User: How does this 63-residue minibinder sit on its target, the bacterial ferric uptake regulation protein?

Target: MSNKEQEVLEKYISQHNLKITKQRRAVLEAFLNCEDHVSAEELYKIVSAKEPKIGLATVYRTLSLLTESGLAAELDFGDGQKRYEMNYAHEHHDHMICTECGKIIEFHNEVIEKLQEEVAQKNGFKMTSHKLDLFGICKECQQ

Starting binder: SERREMREYLKREFERELERLRAEGIDPEESEDEAVFLRIVRRLLEAREEFRERMARRRARQQ

In silico complex, binder last:
Amino acid sequence: MSNKEQEVLEKYISQHNLKITKQRRAVLEAFLNCEDHVSAEELYKIVSAKEPKIGLATVYRTLSLLTESGLAAELDFGDGQKRYEMNYAHEHHDHMICTECGKIIEFHNEVIEKLQEEVAQKNGFKMTSHKLDLFGICKECQQ
Amino acid sequence: SERREMREYLKREFERELERLRAEGIDPEESEDEAVFLRIVRRLLEAREEFRERMARRRARQQ
Repeated sequence: MSNKEQEVLEKYISQHNLKITKQRRAVLEAFLNCEDHVSAEELYKIVSAKEPKIGLATVYRTLSLLTESGLAAELDFGDGQKRYEMNYAHEHHDHMICTECGKIIEFHNEVIEKLQEEVAQKNGFKMTSHKLDLFGICKECQQ
Repeated sequence: SERREMREYLKREFERELERLRAEGIDPEESEDEAVFLRIVRRLLEAREEFRERMARRRARQQ
């Protein structure tokens, strides 16, 4: 491959990589603006308004990175669709899910959090995170 | 709410980190370097912990 051909290829790769990095930043920015949990598809719709050429795959890869980093939490409520939310630590990891209508109710209880820590400590376990989901029937669906 | 306050703090730190990168001569919108994106994520993780410590001190003063 000639030096000129190498330069053209390197420039193309550089421009493509710059575009991907900009798209990832846009995904992060949109994610920070979400008040509730969001699916990758919902986030994609938000980001594509600003970055029309973004692909759903880029959104998924960015959310995966944010989840691996601990900045985001991946939620699975049994409906076949993964959702993501900001990882607010123990206070915002707990959910009640209505199995009738799909409503998701966020909750935090300090006593539950302390008991989880106590169980971990008694077993010599350094807890770095937890997930607690409660499944049941919401007030509206019980009527 | 504390959740809304944390989100606003993280959004502000996101913008501040972009400004820091620009002051270092790095355009975060044009950078090829994946490390730039990861640096932003790492800063937000640090900012989250700073916010949690701040709220813990606020609650202690209210008792």

Advisor: It lays two helices, joined by a loop, against the target. Binder F14, F37, L38, V41, L44 and L45 cover a largely hydrophobic patch that includes target L28, L32, L65, L66 and L71. The loop lies by target S14, L18 and R25, while binder R3, M6 and R48 reach the stretch around target Y88. All structures and outcomes here are computed, not measured. Each mutant is compared with the incumbent, the best design so far.

User: Give me a call on E34→M/L44→F: keep, cut, or indifferent?

Advisor: Cut; predicted binding worsens sharply. Binder E34 forms a salt bridge with target R24, and L44 nestles against target L28, L32 and L71. The mutant has no reliable pose. Lost charge pairing or crowding by the ring could be responsible.

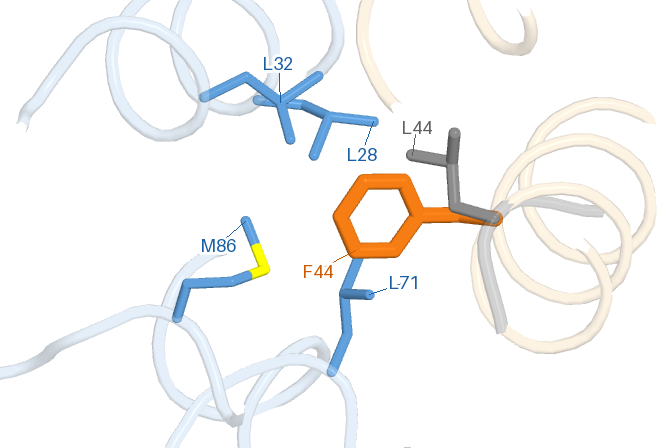
L44→F overlaid on the earlier pose near target L28, L32, L71 and M86, with the old side chain gray, the new one orange and target residues blue. Each close-up shows one of several predicted models, with close polar atoms joined by dashes; only those that persist from model to model count as bonds in the text.

User: Does L18→Q/E32→D hurt binding?

Advisor: No, it is predicted to help, and this mutant becomes the incumbent. Binder L18 only rests against target R25, whereas Q18 hydrogen-bonds to it, plausibly a better match for arginine. The shorter D32 gives up target S14, keeps target L18 and gains N17. Neither replacement can be credited alone.

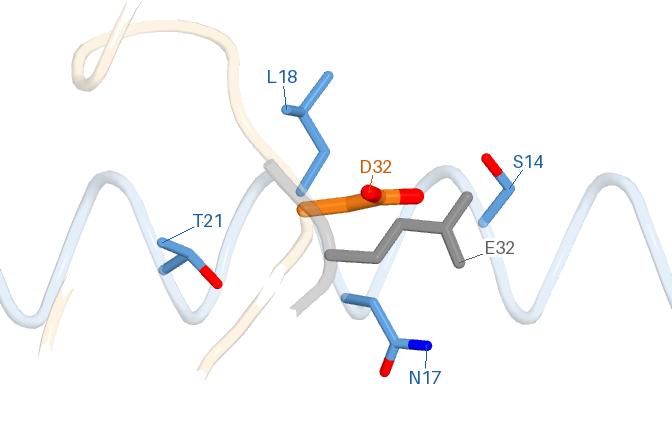
E32→D beside target S14, N17, L18 and T21.

User: Can E30→D/D33→E be regarded as beneficial for engaging the target?

Advisor: No, it is predicted to be inconsequential, so the incumbent stays. Binder position 30 loses a glancing contact with target L18, while 33 goes from grazing target T21 to a backbone hydrogen bond with it. Both remain acidic, which may explain the small effect.

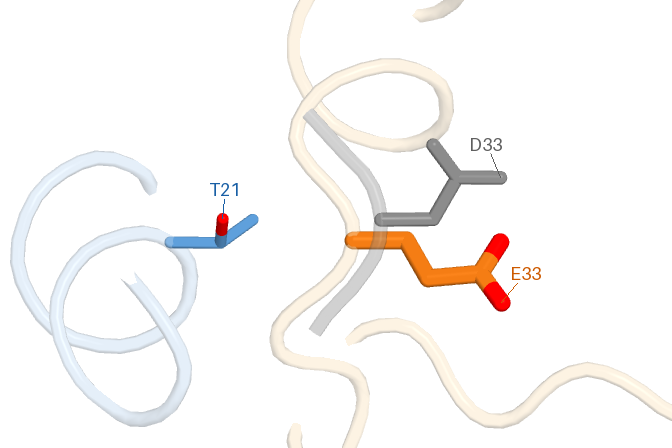
D33→E beside target T21.

User: What is the call on P28→A/L45→F: keep, cut, or indifferent?

Advisor: Cut; computed binding is far worse. Binder position 28 skims target R25 either way. L45 contacts target S69 and L71, but F45 trades L71 for G70. The ring may fit poorly, and removing proline may loosen the loop.

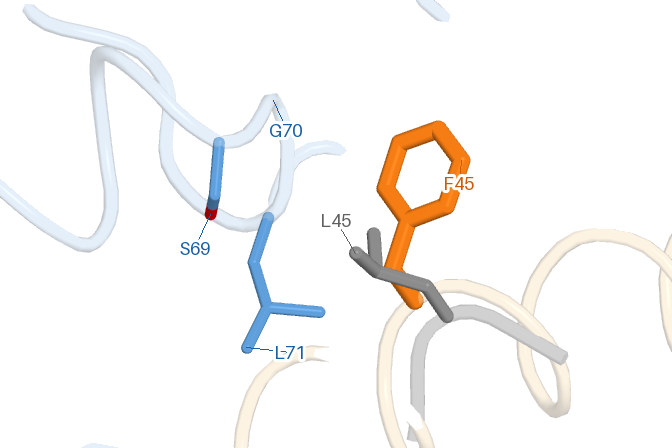
L45→F beside target S69, G70 and L71.

User: Does F37→Y hurt binding?

Advisor: Yes, it hurts predicted binding. Tyrosine retains phenylalanine's contacts with target R24, R25 and L28, but both it and binder L38 lose target L65. The added hydroxyl probably sits poorly in this nonpolar spot.

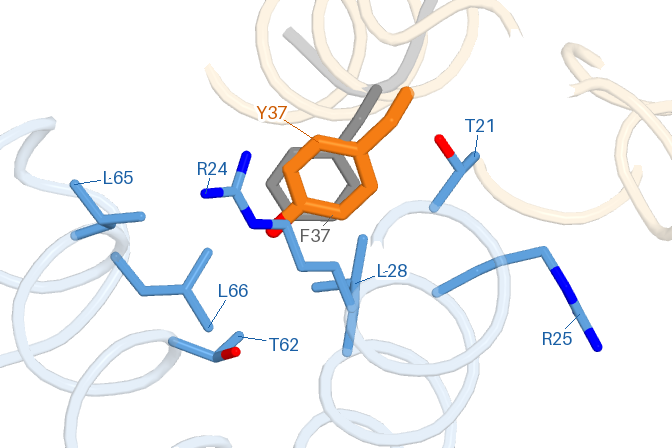
F37→Y among target R24, R25, L28 and L65.

User: Can R3→P be regarded as beneficial?

Advisor: No, it is predicted to be detrimental. In the incumbent, binder R3 forms salt bridges with target E85 and E106, hydrogen-bonds to H93 and leans on Y88. Proline keeps only Y88, suggesting that this acidic area rewards a long, positive side chain.

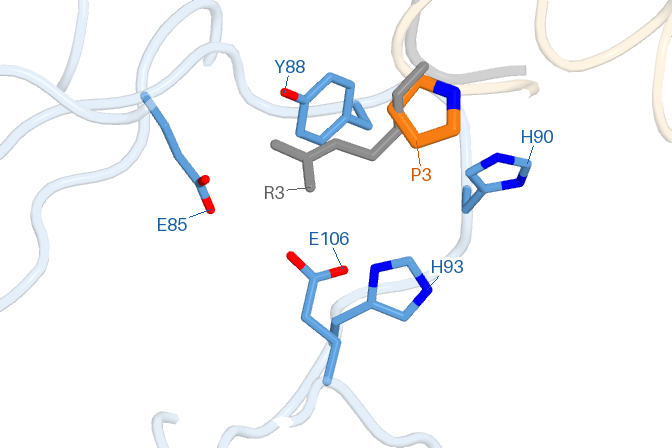
R3→P near target E85, Y88, H93 and E106.

User: Give me a call on R59→Y: keep, cut, or indifferent?

Advisor: Indifferent; modelled binding is flat, and the incumbent stands. Binder R59 pairs with target E91, while tyrosine finds no lasting partner, and binder D32 loses target N17. A new salt bridge from binder E30 to target K22 may compensate.

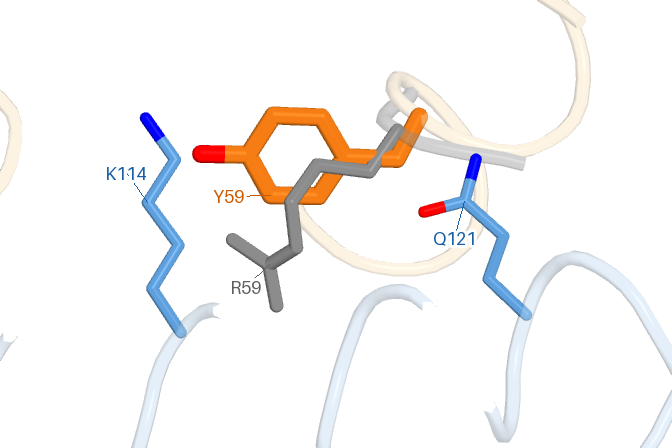
R59→Y with target K114 and Q121, the old binder superimposed on the new pose.

User: Does L45→F alone hurt binding?

Advisor: Yes, predicted binding weakens. Binder F45 again exchanges target L71 for G70, and gains elsewhere, such as binder V41 meeting target L65, apparently fall short. The drop is smaller than with P28→A included, so that replacement probably adds its own cost.

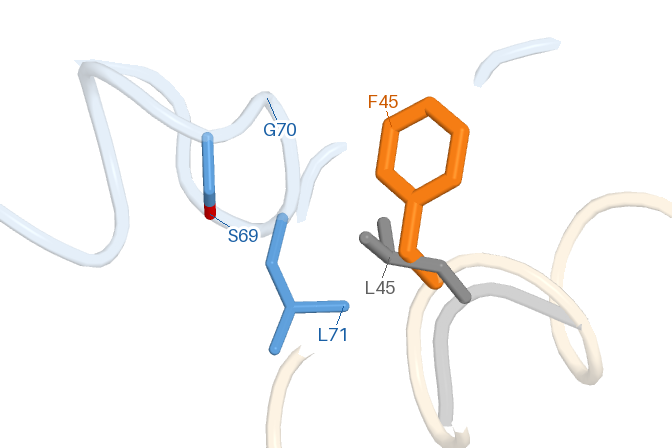
L45→F on its own, with target S69, G70 and L71.

User: Can K11→G/F37→E be considered good for target engagement?

Advisor: No, it is predicted to be severely detrimental, with no trustworthy pose. In the incumbent, binder K11 touches target L32 and hydrogen-bonds to N33, while binder F37 lies against target L28 and L65. Glycine may destabilize the helix, and a charge among leucines is likely costly.

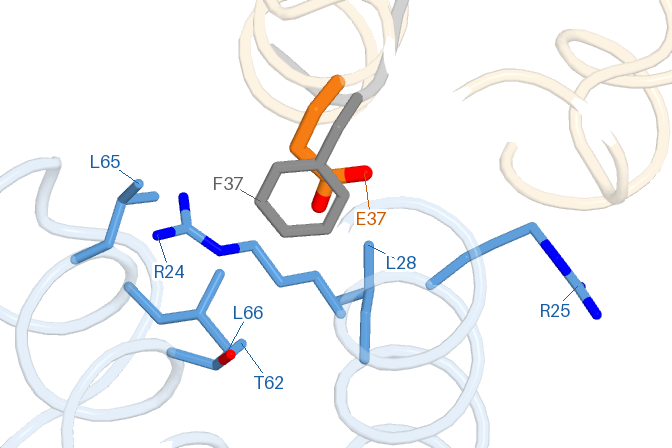
F37→E overlaid on the earlier pose, near target R24, R25, L28 and L65.

User: Keep, cut, or indifferent on R3→Y/L44→I?

Advisor: Cut; expected binding worsens. Binder Y3 stays against target Y88 and H93 and hydrogen-bonds to the M86 backbone, but lacks arginine's salt bridges. Binder I44 retains target L28 and L71 while losing L32. Either loss could matter.

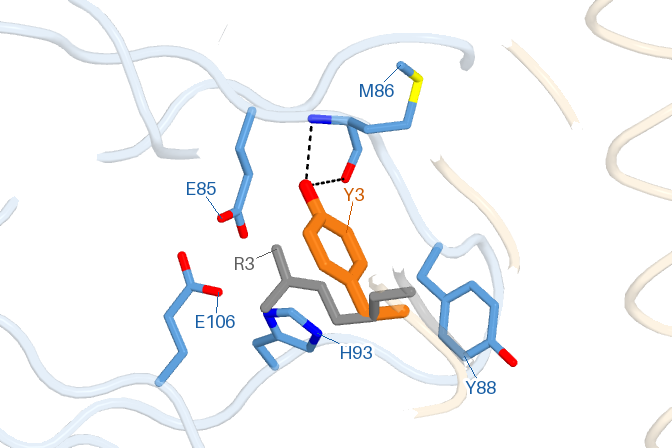
R3→Y near target E85, M86, Y88, H93 and E106.

User: Does F14→H/D33→N hurt binding?

Advisor: Yes, it hurts in the prediction. Binder H14 keeps target L28, E29 and L32 but loses R25, and binder N33 no longer brushes target T21. Binder Q18 and E29 also lose their polar bonds to R25, although the P28 backbone gains one. F14 may help hold that arginine in place for its partners.

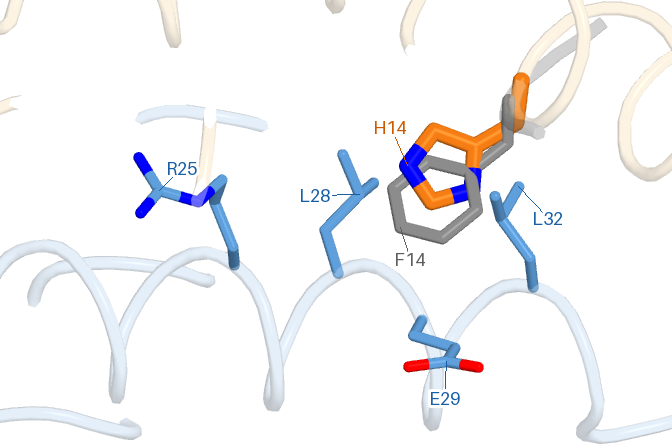
F14→H beside target R25, L28, E29 and L32.

User: Can E30→W/L45→I be regarded as beneficial?

Advisor: No, the computed effect is detrimental. Binder position 30 remains marginal, skimming target L18 and now K22, and I45 keeps leucine's partners, target S69 and L71. Binder D32 loses target N17, but that also happens with the neutral R59→Y, so the contacts leave this drop unexplained.

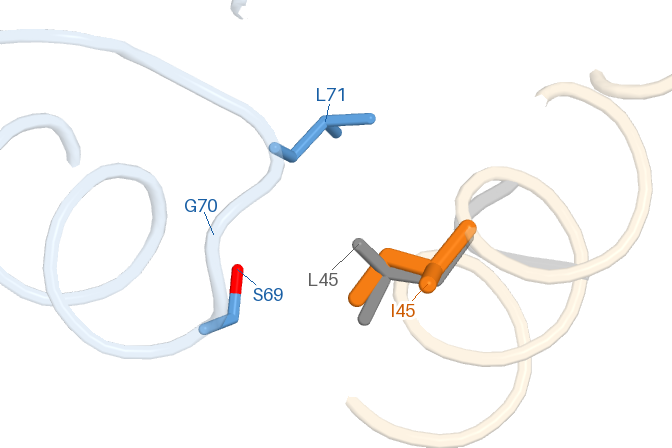
L45→I beside target S69, G70 and L71.

User: Give me a call on S31→A/D32→N: keep, cut, or indifferent?

Advisor: Keep; predicted binding improves, making this the incumbent. Binder A31, like serine, only grazes target L18 and T21. N32 stays on target L18 and trades contact with N17 for a hydrogen bond to S14. The neutral amide may suit this spot, though alanine could contribute too.

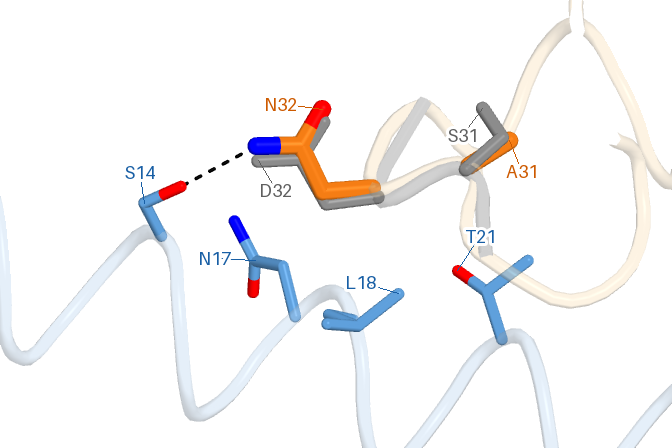
S31→A/D32→N near target S14, N17, L18 and T21.

User: Does E15→K/I40→N hurt binding?

Advisor: Yes, modelled binding suffers. Binder K15 removes a like-charge pairing with target E29 but finds no stable partner, and position 40 stays at the fringe of target L28. Elsewhere, binder F37 gains target T62 and R48 loses target A89. The contacts give no clear cause; asparagine may weaken the binder's own helix.

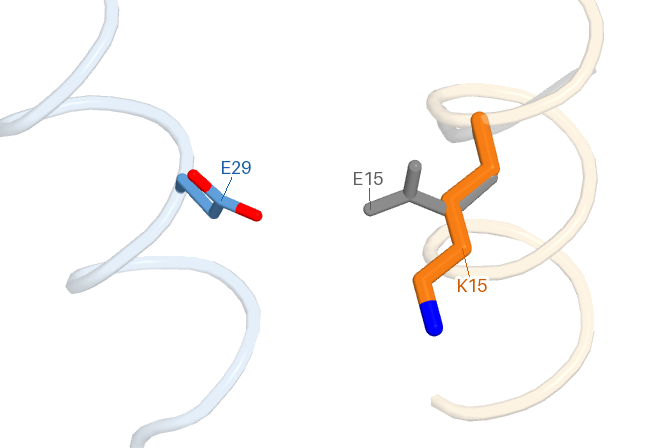
E15→K beside target E29.

User: Can Q18→P/F37→M be regarded as beneficial for engagement?

Advisor: No, it is predicted to be inconsequential and is not carried forward. Binder P18 loses the hydrogen bond to target R25, and M37 keeps target R24, R25 and L65 but not L28. Binder N32 loses target S14 and L18, while binder R7 and D33 gain polar bonds to target E35 and T21, respectively. Methionine seems a tolerable hydrophobic substitute, at least in this pairing.

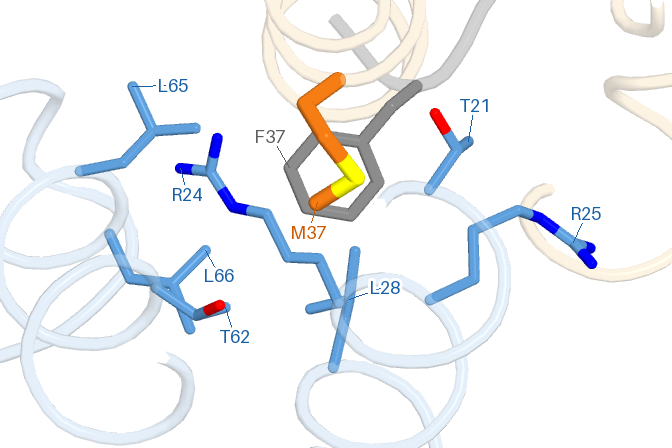
F37→M among target R24, R25, L28 and L65.

User: Your call on R16→A: keep, cut, or indifferent?

Advisor: Indifferent; predicted binding is flat, so R16 stays. Neither side chain makes a persistent contact with the target, which probably explains it.

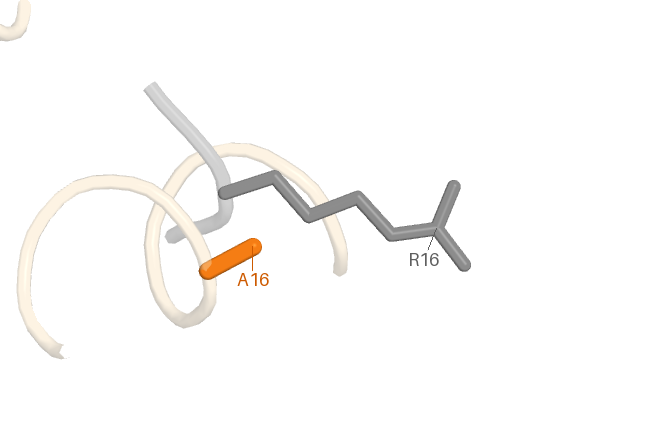
R16→A, with no target residue near enough to draw.

User: Does F37→E/L45→Q hurt binding?

Advisor: Yes, it badly hurts predicted binding, and no dependable pose emerges. Binder F37 and L45 normally cover target L28, L65 and L71 between them. Making both polar likely undermines the hydrophobic core of the interface.

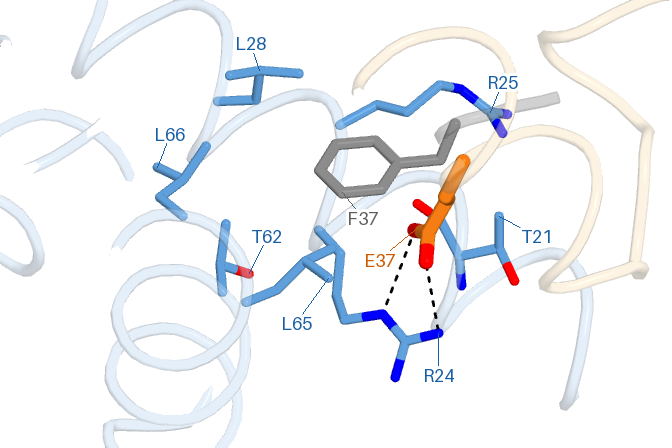
F37→E with target R24, R25, L28 and L65.

User: Can R48→Q be regarded as beneficial?

Advisor: Yes, it is predicted to be beneficial, and the mutant becomes the incumbent. Binder R48 hydrogen-bonds to the backbone of target G70 and N87 and touches A89. Q48 bonds to the backbone of target L71 and N87 and rests against L71. Binder M6 also gains target M86, and R52 bonds to the target's N87 backbone. The shorter amide may let the helices settle more snugly.

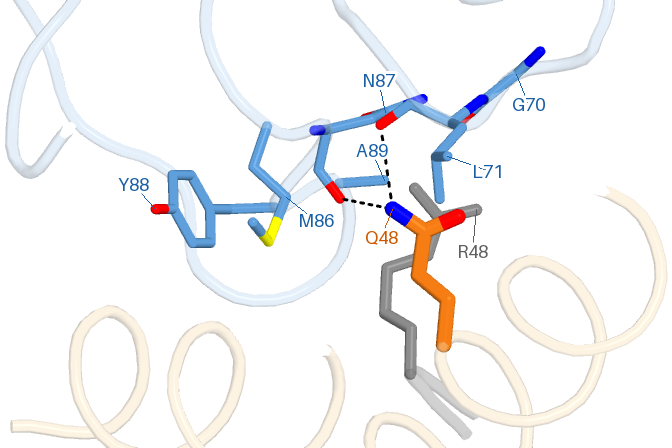
R48→Q near target G70, L71, N87 and A89.

User: Which design is best overall?

Advisor: The one carrying L18→Q/S31→A/E32→N/R48→Q, which has a confidently modelled interface and is predicted to bind far better than the start.

Final binder: SERREMREYLKREFEREQERLRAEGIDPEEANDEAVFLRIVRRLLEAQEEFRERMARRRARQQ

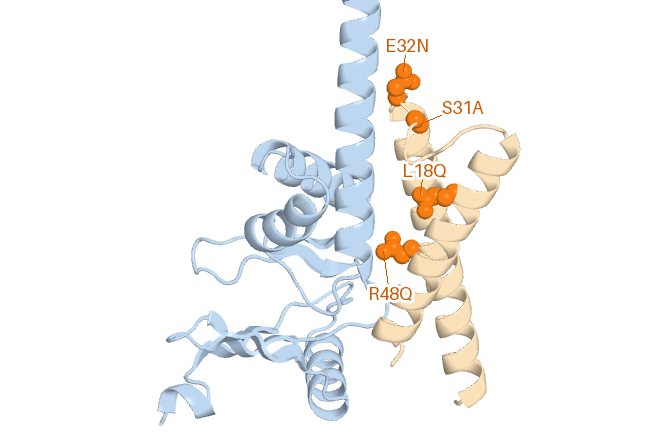
The final complex, with the target pale blue, the binder pale orange and side chains that differ from the start as orange spheres.

User: What does this target want from a binder?

Advisor: The predictions favor a closely fitted hydrophobic core, with binder F14, F37, L44 and L45 over target L28, L32, L65 and L71. Single replacements support phenylalanine over tyrosine at 37 and leucine over phenylalanine at 45. The evidence for F14 and L44, and for tolerating methionine at 37, comes from paired replacements and is less certain.

Around that core, they favor polar side chains with suitable reach: arginine at binder position 3 for target E85 and E106, and glutamine at 48 for the target backbone at L71 and N87. Amides at binder 18 and 32, facing target R25 and S14, also accompany predicted gains, though neither is isolated. Binder positions 16 and 59 appear more permissive.

The predictions argue against polar or charged groups in the core, especially at binder 37, against bulky rings in place of the core leucines, and against giving up the salt bridges at position 3.